Q: The target is a site-specific DNA-methyltransferase (adenine-specific), possibly just one domain of it.

Target sequence: MANKTILKWAGSKVRIMDKLLPHLPAGQRLVEPFAGSCAVMMNTDYPAYLVADANADLINLYAQILSFGVDIDWYINWLKLGFDGDNSRKIYNMKRDDFNEKVLELSQASKAAYFLYLNRHCYNGLCRYNLSGEFNTPYGKYKNVYFPEKEIRAFAEKAQHAEIACQEWQDTLIRAEHGDVVYCDPPYLTKGKAFTQYHQVNFTPADHELLAVFLRTLHDEGDIPVTVSNSIEAKELYADLGFTIHEIDAPRTIAANGNRQSAKEIIAVLGERS

Starting minibinder: DFLEELKEKIKKATKKWIRDVFEYQRIRKKGELTPEDIKELEEATKKFKKSQKRFKELYFEYQAAAEKEGKKLDDN

Co-folded model of the target and the binder:
């Protein structure tokens, strides 16, 4: 059984963990430049972790949970109080506005609480930002919202073996050393250039190309195993750079008629281990 | 073309940056560091900071050029 994570997160690997784990070789430390939900850390047993993400709100939540130590029970109860109030569009929008309001100068602990609330109450758990850097995901309209107490406790315990960093992927990958294993779960490569592309900025096709080259070079120079998860659209990019490609079927949302559809994704691997 | 030339420069800069950091790590991980090792560590630090700066300059230039090319296609 795959361990669940604190956040609802687009592209979370919990659903495919049994298909992913065989492609993660043994090593002294797992390095994740796109930590996201931290699903892989929560489902592996490396002696150490370097988990990083460029999303400062995400990393702040993880850092706050880790920072409370023996006071974690108090912090969890305080986070839970935010979930006990009214669950409505009005309250959600007010909390989102407060979260975005720079003049308020919220403490890091308070920003983390707002971020957790927004993630669990927003549409599909999407952490979406506008061009001004404001969180802009609409209210999700869920009647019952799960407070992830078990997952927070599990994270607090596991993260004692981890370094958590808010940084760009290049700054994370350059910290890899002999004995490390690298797992990359960047935003999925898509062919879409729909109307919304000019409002969704963060990881372009150019970034995908340069990431793949960086990973190839890191493996060649450091003998560091690399595993990448992505959409089928990234297959040729990684294959052309000599990665071994494993296609997998990933579960999708069940349609209203009860049909379960799967989509093809890839796991691209550099290294001798299977 | 210009984007392909930038990409090749970035490949070289990536390799240089990674090698410079590995050299730093090799020195730092020696047991007891001699005064000579400390001097080598200082020089290795300057080297990888220089190659890091070069890589980031090229990366930013490539992103800007790729964004401009994409906007040009969208405007047509």
């Amino acid at each position: 059984m795959a361990n669940k994570t604190i956040l609802k997160w687009a592209g979370s690997k919990v659903r495919i963990m049994d298909k992913l784990l065989p492609h993660l070789p043994a090593g002294q430390r797992l390095v994740e430049p796109f930590a996201g939900s931290c699903a892989v850390m929560m489902n592996t047993d490396y002696p150490a972790y370097l988990v990083a993400d460029a999303n400062a709100d995400l990393i702040n939540l993880y850092a706050q949970i880790l920072s409370f130590g023996v006071d974690i029970d108090w912090y969890i109860n305080w986070l839970k109080l935010g979930f006990d109030g009214d669950n409505s569009r009005k309250i959600y929008n007010m909390k989102r506005d407060d979260f975005n309001e720079k003049v308020l100068e919220l403490s890091q602990a308070s920003k983390a609480a707002y971020f957790l609330y927004l993630n669990r109450h927003c549409y599909n758990g999407l952490c979406r930002y506008n061009l001004s850097g404001e969180f802009n995901t609409p209210y999700g309209k869920y009647k019952n919202v799960y407070f992830p107490e078990k997952e927070i406790r599990a994270f607090a315990e596991k993260a004692q073996h981890a370094e958590i960093a808010c940084q760009e992927w290049q700054d994370t990958l350059i910290r890899a050393e002999h004995g490390d294993v690298v797992y990359c779960d960047p935003p999925y490569l898509t062919k879409g250039k729909a109307f919304t592309q000019y409002h969704q900025v963060n990881f372009t096709p150019a970034d995908h190309e340069l990431l793949a080259v960086f990973l190839r070079t890191l493996h060649d120079e450091g003998d560091i195993p690399v595993t990448v998860s992505n959409s089928i659209e990234a297959k040729e990019l990684y294959a052309d750079l000599g990665f071994t490609i494993h296609e997998i079927d990933a579960p999708r949302t069940i349609a209203a008629n009860g049909n379960r559809q799967s989509a093809k994704e890839i796991i691209a691997v550099l290294g001798e281990r299977s | 073309d210009f984007l392909e030339e930038l990409k090749e420069k970035i490949k070289k800069a990536t390799k240089k940056w990674i090698r410079d950091v590995f050299e730093y790590q090799r020195i730092r991980k020696k047991g007891e560091l001699t005064p000579e090792d400390i001097k080598e560590l200082e020089e290795a630090t300057k080297k990888f900071k220089k190659s890091q700066k070069r890589f980031k300059e090229l990366y930013f230039e490539y992103q800007a050029a790729a964004e401009k090319e994409g906007k040009k296609l969208d405007d047509n």

How does the binder sit?

A: Every structure and binding outcome here is computed rather than measured. The binder's first helix lays I10, T14, W17, I18 and F22 across a largely hydrophobic target patch around I174, L210, F214 and L218. Its second helix adds F55, Y59 and Y62, and salt bridges line the edges. Residues numbered above 76 are always the target's. The best design so far is the reference, beginning with this one.

Q: K11 rests on V213, V21 on I174, and Y62 on A206 and L210, with a hydrogen bond to E209. Is the K11A, V21P, Y62F design predicted to bind worse?

A: Yes, far worse. A11 loses contact and F62 loses the hydrogen bond. P21 still meets I174, but proline disrupts helices, making it a likely, though unisolated, culprit.

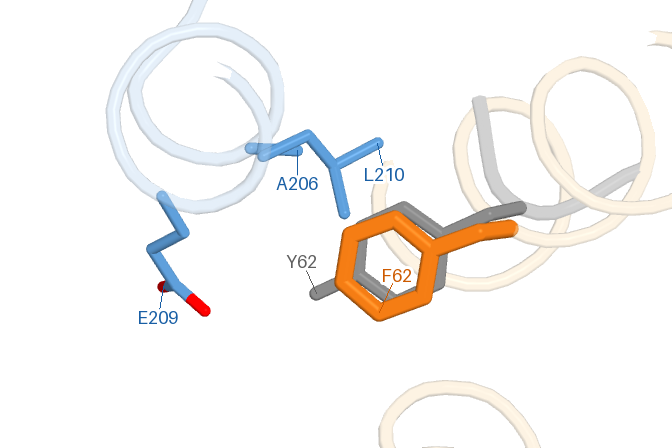
Y62F beside target A206, E209 and L210, with the old side chain gray, the new orange and target residues blue. The close-ups each come from a single predicted structure, whose polar contacts are dashed; a bond that most other predictions lack is treated as absent in the text.

Q: K11 touches V213, K29 pairs with E177, and F55 lies against Q170 and F214. Do K11E, K29R and F55V loosen the modelled hold?

A: No, it is about unchanged, so the reference stays. E11 and R29 preserve their contacts. V55 falls short of the target, suggesting that the ring is dispensable here.

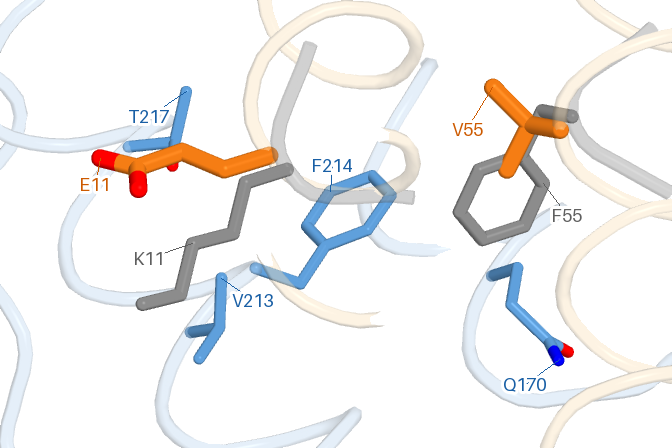
K11E and F55V with target Q170, V213, F214 and T217.

Q: K11 contacts V213, R28 forms a salt bridge with E177, and Q63 hydrogen-bonds to D207. Do K11M, R28Y and Q63E improve predicted affinity?

A: No, it holds steady. M11 reaches L210 as well as V213, while Y28 and E63 lose contact. Extra packing may offset the lost polar bonds, or those may matter little.

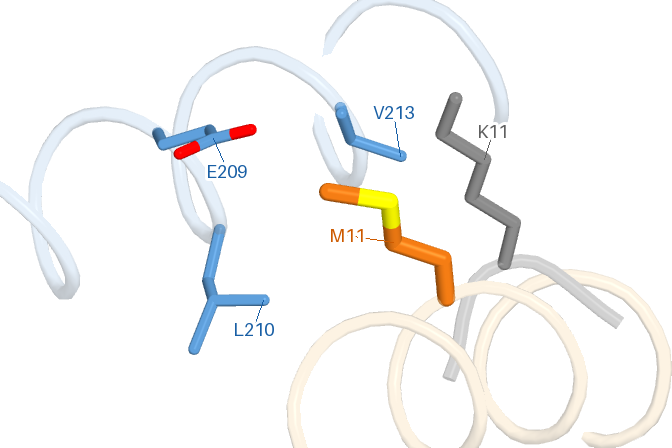
K11M with target E209, L210 and V213.

Q: K15 lies against T217 and forms a salt bridge with E221, while K56 pairs with D171. Which way does computed binding move with K15L and K56Y?

A: Upward, and this becomes the reference. L15 packs against T217 and E221, while Y56 meets Q170 and hydrogen-bonds to D171. Less flexible, more hydrophobic side chains may repay the two lost salt bridges, though neither mutation is isolated.

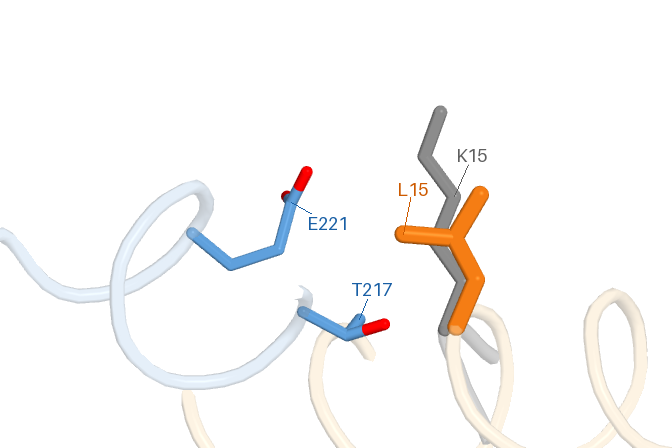
K15L with target T217 and E221.

Q: I10 sits on L210, Q25 touches E177, and K29 pairs with E177. Do I10H, Q25G and K29H give better predicted affinity than the reference?

A: No, much poorer, and the binder sits differently. H10 bonds to E209, G25 grazes I174, and H29 meets I174 and R175. Losing a hydrophobic contact and putting glycine in a helix could both contribute.

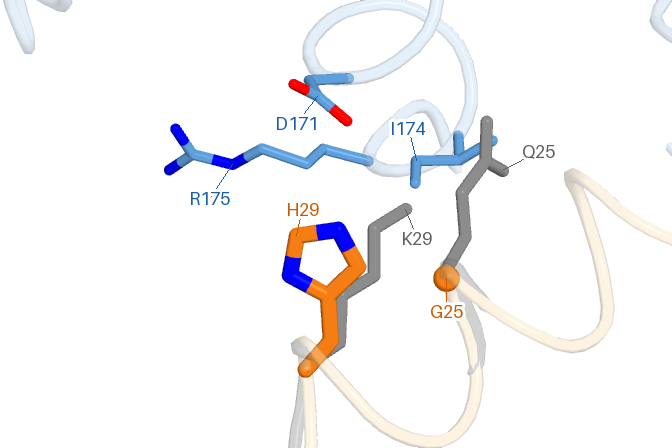
K29H and Q25G with target D171, I174 and R175, the old binder overlaid on the new pose.

Q: R19 forms a salt bridge with E221, V21 touches I174, and Y56 meets Q170 and D171. How do R19K, V21I and Y56D affect modelled binding?

A: Very negatively. K19 touches E221 without the salt bridge, I21 keeps I174, and D56 loses contact. An aspartate near the acidic D171 is plausibly unwelcome.

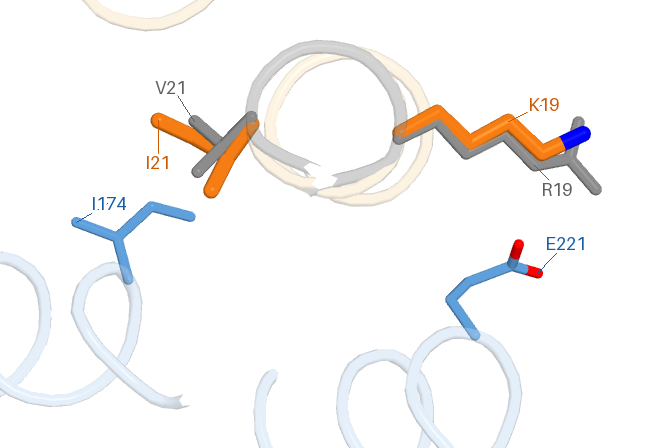
R19K and V21I with target I174 and E221.

Q: I18 nestles among F214, T217, L218 and E221, F22 covers E221 and G222, and F55 meets Q170 and F214. Is the I18M, F22Y, F55V design predicted to bind worse?

A: Yes, far worse, with no reliable placement from which to read contacts. F55V was tolerated earlier, so suspicion falls on the longer methionine or the added hydroxyl at 22.

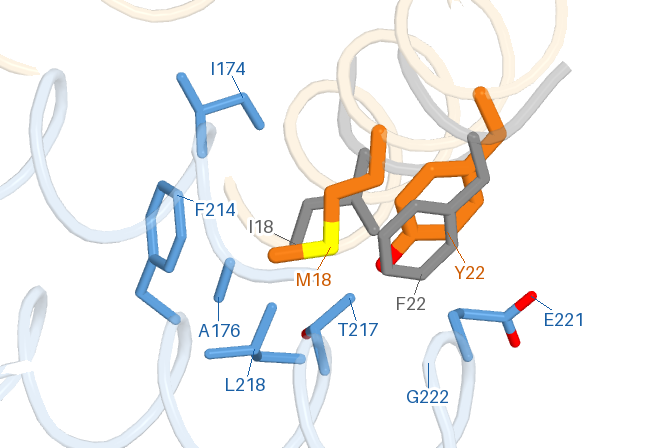
I18M and F22Y with target I174, A176, F214, T217, L218, E221 and G222.

Q: T14 rests on F214, and K29 pairs with E177. Do T14S and K29A weaken the expected hold?

A: No, it is essentially unaffected. S14 still meets F214, while A29 gives up the salt bridge, which apparently contributes little at this edge.

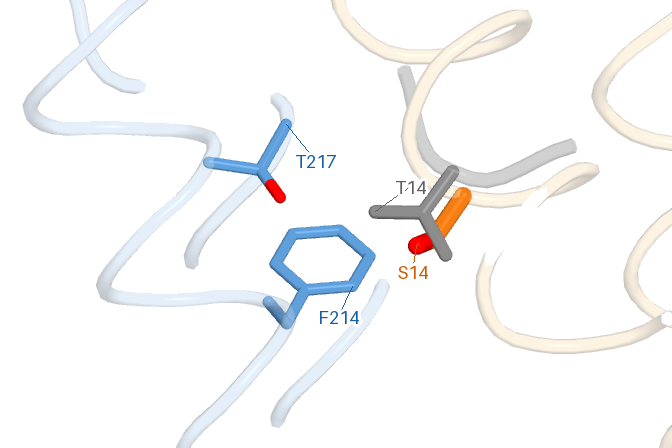
T14S with target F214 and T217.

Q: I10 contacts L210, W17 spans Q170, I174 and F214, and Q25 touches E177. Do I10V, W17Y and Q25N improve predicted affinity?

A: Yes, and this design is the new reference. V10 keeps L210, Y17 keeps only I174, and N25 just brushes E177. Elsewhere, Y59 regains contact with W169 and Y62 bonds to E209. Smaller side chains may let the second helix settle closer, but the contacts don't single out a cause.

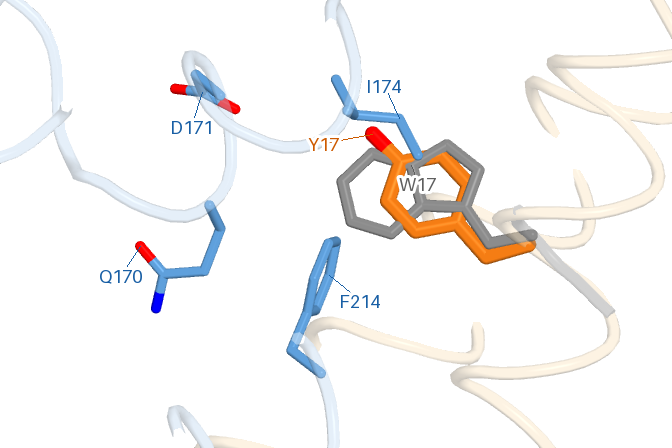
W17Y with target Q170, D171, I174 and F214.

Q: N25 grazes E177, while Y56 touches Q170 and bonds to D171. Where does computed binding go with the reversions N25Q and Y56K?

A: Nowhere much, so the reference stands. Q25 also only grazes E177, and K56 restores the D171 salt bridge. Either side chain seems to serve at 56, hinting that K15L mattered more in their shared gain.

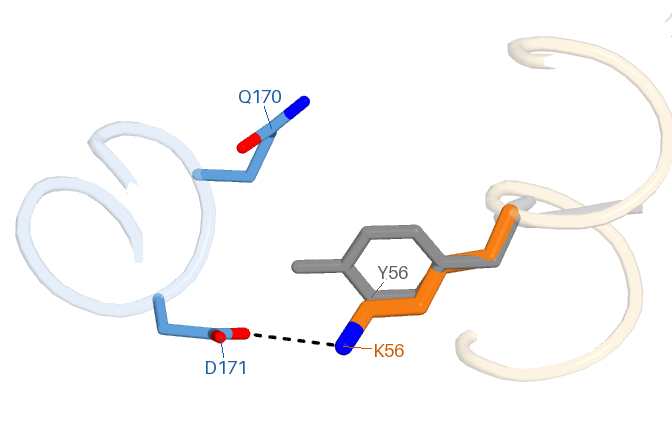
Y56K with target Q170 and D171.

Q: N25 brushes E177, F55 lies on Q170 and F214, and Q63 bonds to D207. Do N25Y, F55Y and Q63M give better predicted affinity?

A: No, far poorer, and the binder's position becomes uncertain. A hydroxyl near F214 or extra bulk at 25 might interfere, but there are no dependable contacts to explain it.

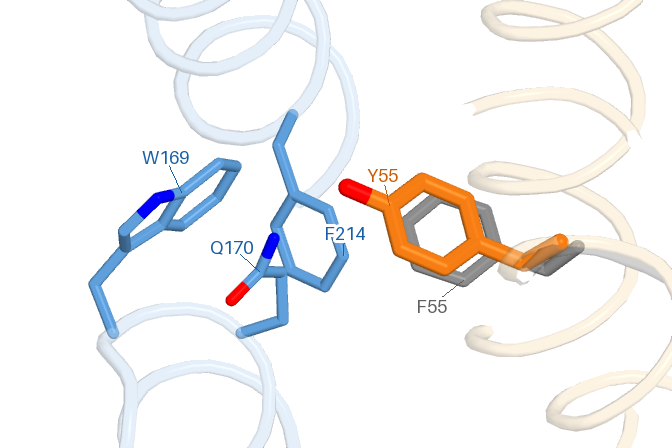
F55Y with target W169, Q170 and F214, the variant overlaid on the earlier design's pose.

Q: F55 meets Q170 and F214, Y56 meets Q170 and D171, and Q63 bonds to D207. How do F55L, Y56F and Q63N affect modelled binding?

A: Hardly at all. L55 skims F214, F56 keeps Q170 without the D171 bond, and N63 bonds to T204 and D207. Y59 loses its D207 bond but gains Q170. These small exchanges probably balance.

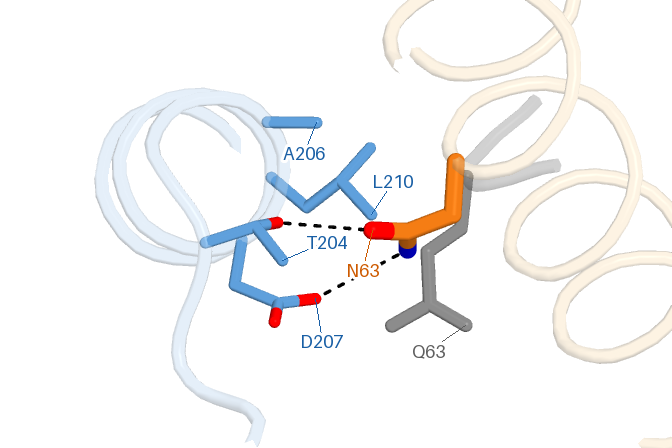
Q63N with target T204, A206, D207 and L210.

Q: V10 touches L210, F22 covers L218, E221 and G222, and D74 grazes K193. Is the V10Y, F22K, D74T design predicted to bind worse?

A: No, it is about equivalent. Y10 packs against L210 and V213 and bonds to L210's backbone, K22 bonds to E221's backbone, and T74 makes no lasting contact. The new interactions may compensate for the lost ring at 22.

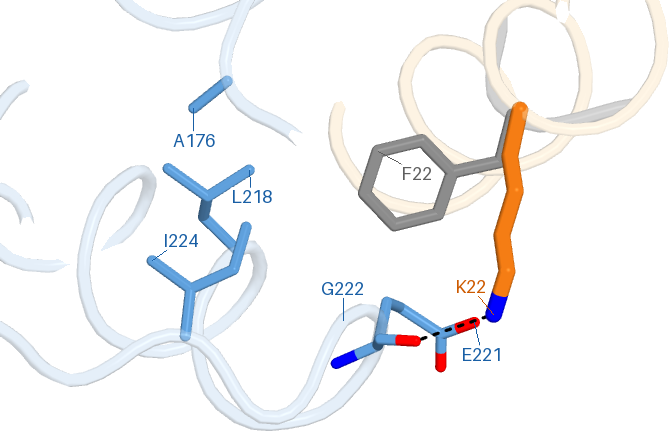
F22K with target A176, L218, E221, G222 and I224.

Q: I18 touches I174, F214, T217, L218 and E221, and K29 pairs with E177. Do I18V and K29S reduce the expected hold?

A: No, it stays level. V18 loses only I174, so a smaller branched side chain seems sufficient. S29 drops the salt bridge, again without apparent cost.

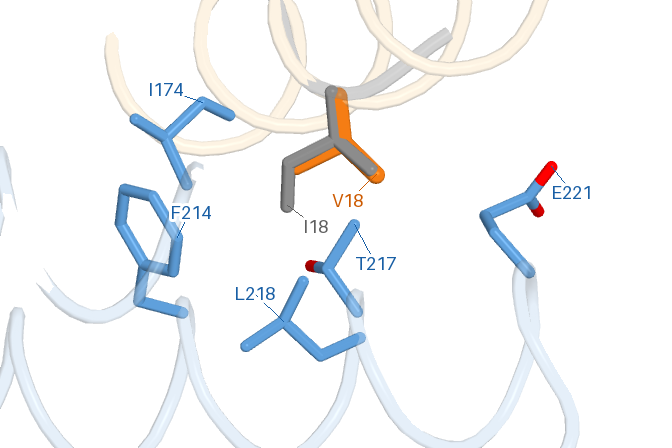
I18V with target I174, F214, T217, L218 and E221.

Q: Y59 lies on W169 and L210, Y62 on A206 and L210. Y59 and Q63 hydrogen-bond to D207, and Y62 to E209. Do Y59D, Y62G and Q63E improve predicted affinity?

A: No, it drops sharply. D59 touches L210 and bonds to Q170, but both it and E63 put negative charge near D207, and G62 scarcely reaches A206. Q63E was tolerated before, so losing both rings and adding a second acid is the likelier cause.

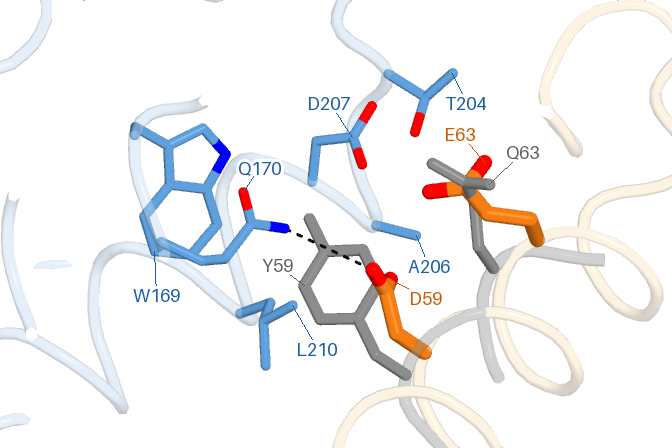
Y59D and Q63E with target W169, Q170, T204, A206, D207 and L210.

Q: I18 sits in the hydrophobic patch, R19 pairs with E221, and E42 has no stable target contact. Which way does computed binding move with I18V, R19K and E42K?

A: It stays flat. V18 again loses I174, K19 touches E221 without a salt bridge, and K42 stays clear. With R19K tolerated here, the earlier loss involving it points toward Y56D or V21I.

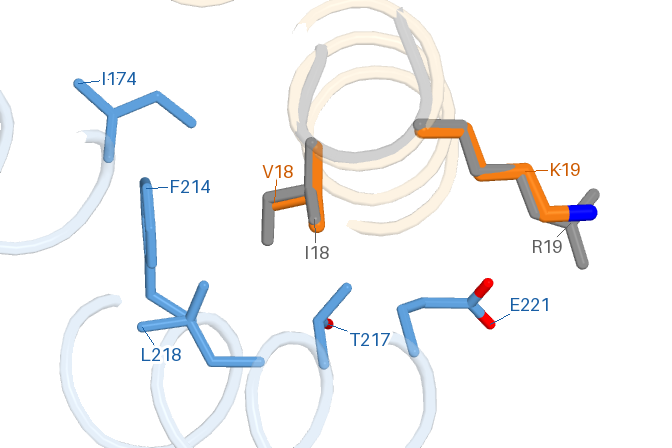
I18V and R19K with target I174, F214, T217, L218 and E221.

Q: Which design is best overall?

A: The one carrying K15L and K56Y plus I10V, W17Y and Q25N. It is predicted to bind better than the start, with a confidently modelled interface.

Final sequence: DFLEELKEKVKKATLKYIRDVFEYNRIRKKGELTPEDIKELEEATKKFKKSQKRFYELYFEYQAAAEKEGKKLDDN

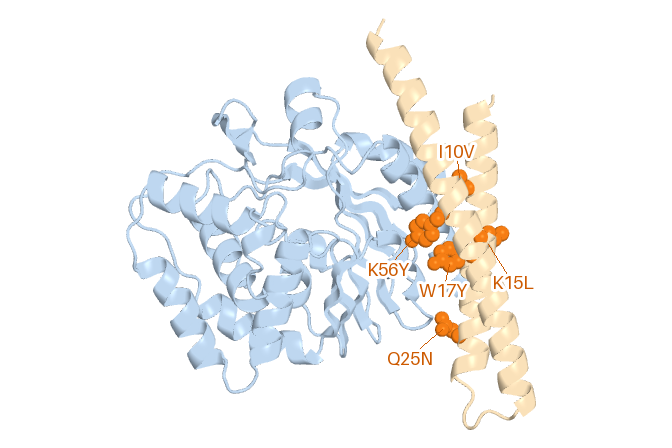
The final complex, target pale blue and binder pale orange, with side chains that differ from the start as orange spheres.

Q: What does this target want from a binder?

A: The predictions favor covering its hydrophobic patch with a branched nonpolar residue at binder position 18, a small one at 14, leucine at 15, tyrosine at 17, and valine or tyrosine at 10. They also favor keeping tyrosines at 59 and 62, which cover L210 and bond to D207 and E209. Position 56 accepts tyrosine, phenylalanine or lysine, and 55 tolerates smaller nonpolar residues. The salt bridges from 19, 28 and 29 look individually dispensable.

The predictions disfavor designs with proline or glycine in the contacting helices, aspartate near target D171 or D207, or tyrosine replacing F22 or F55. Each of those came with other mutations, so the individual blame remains an inference.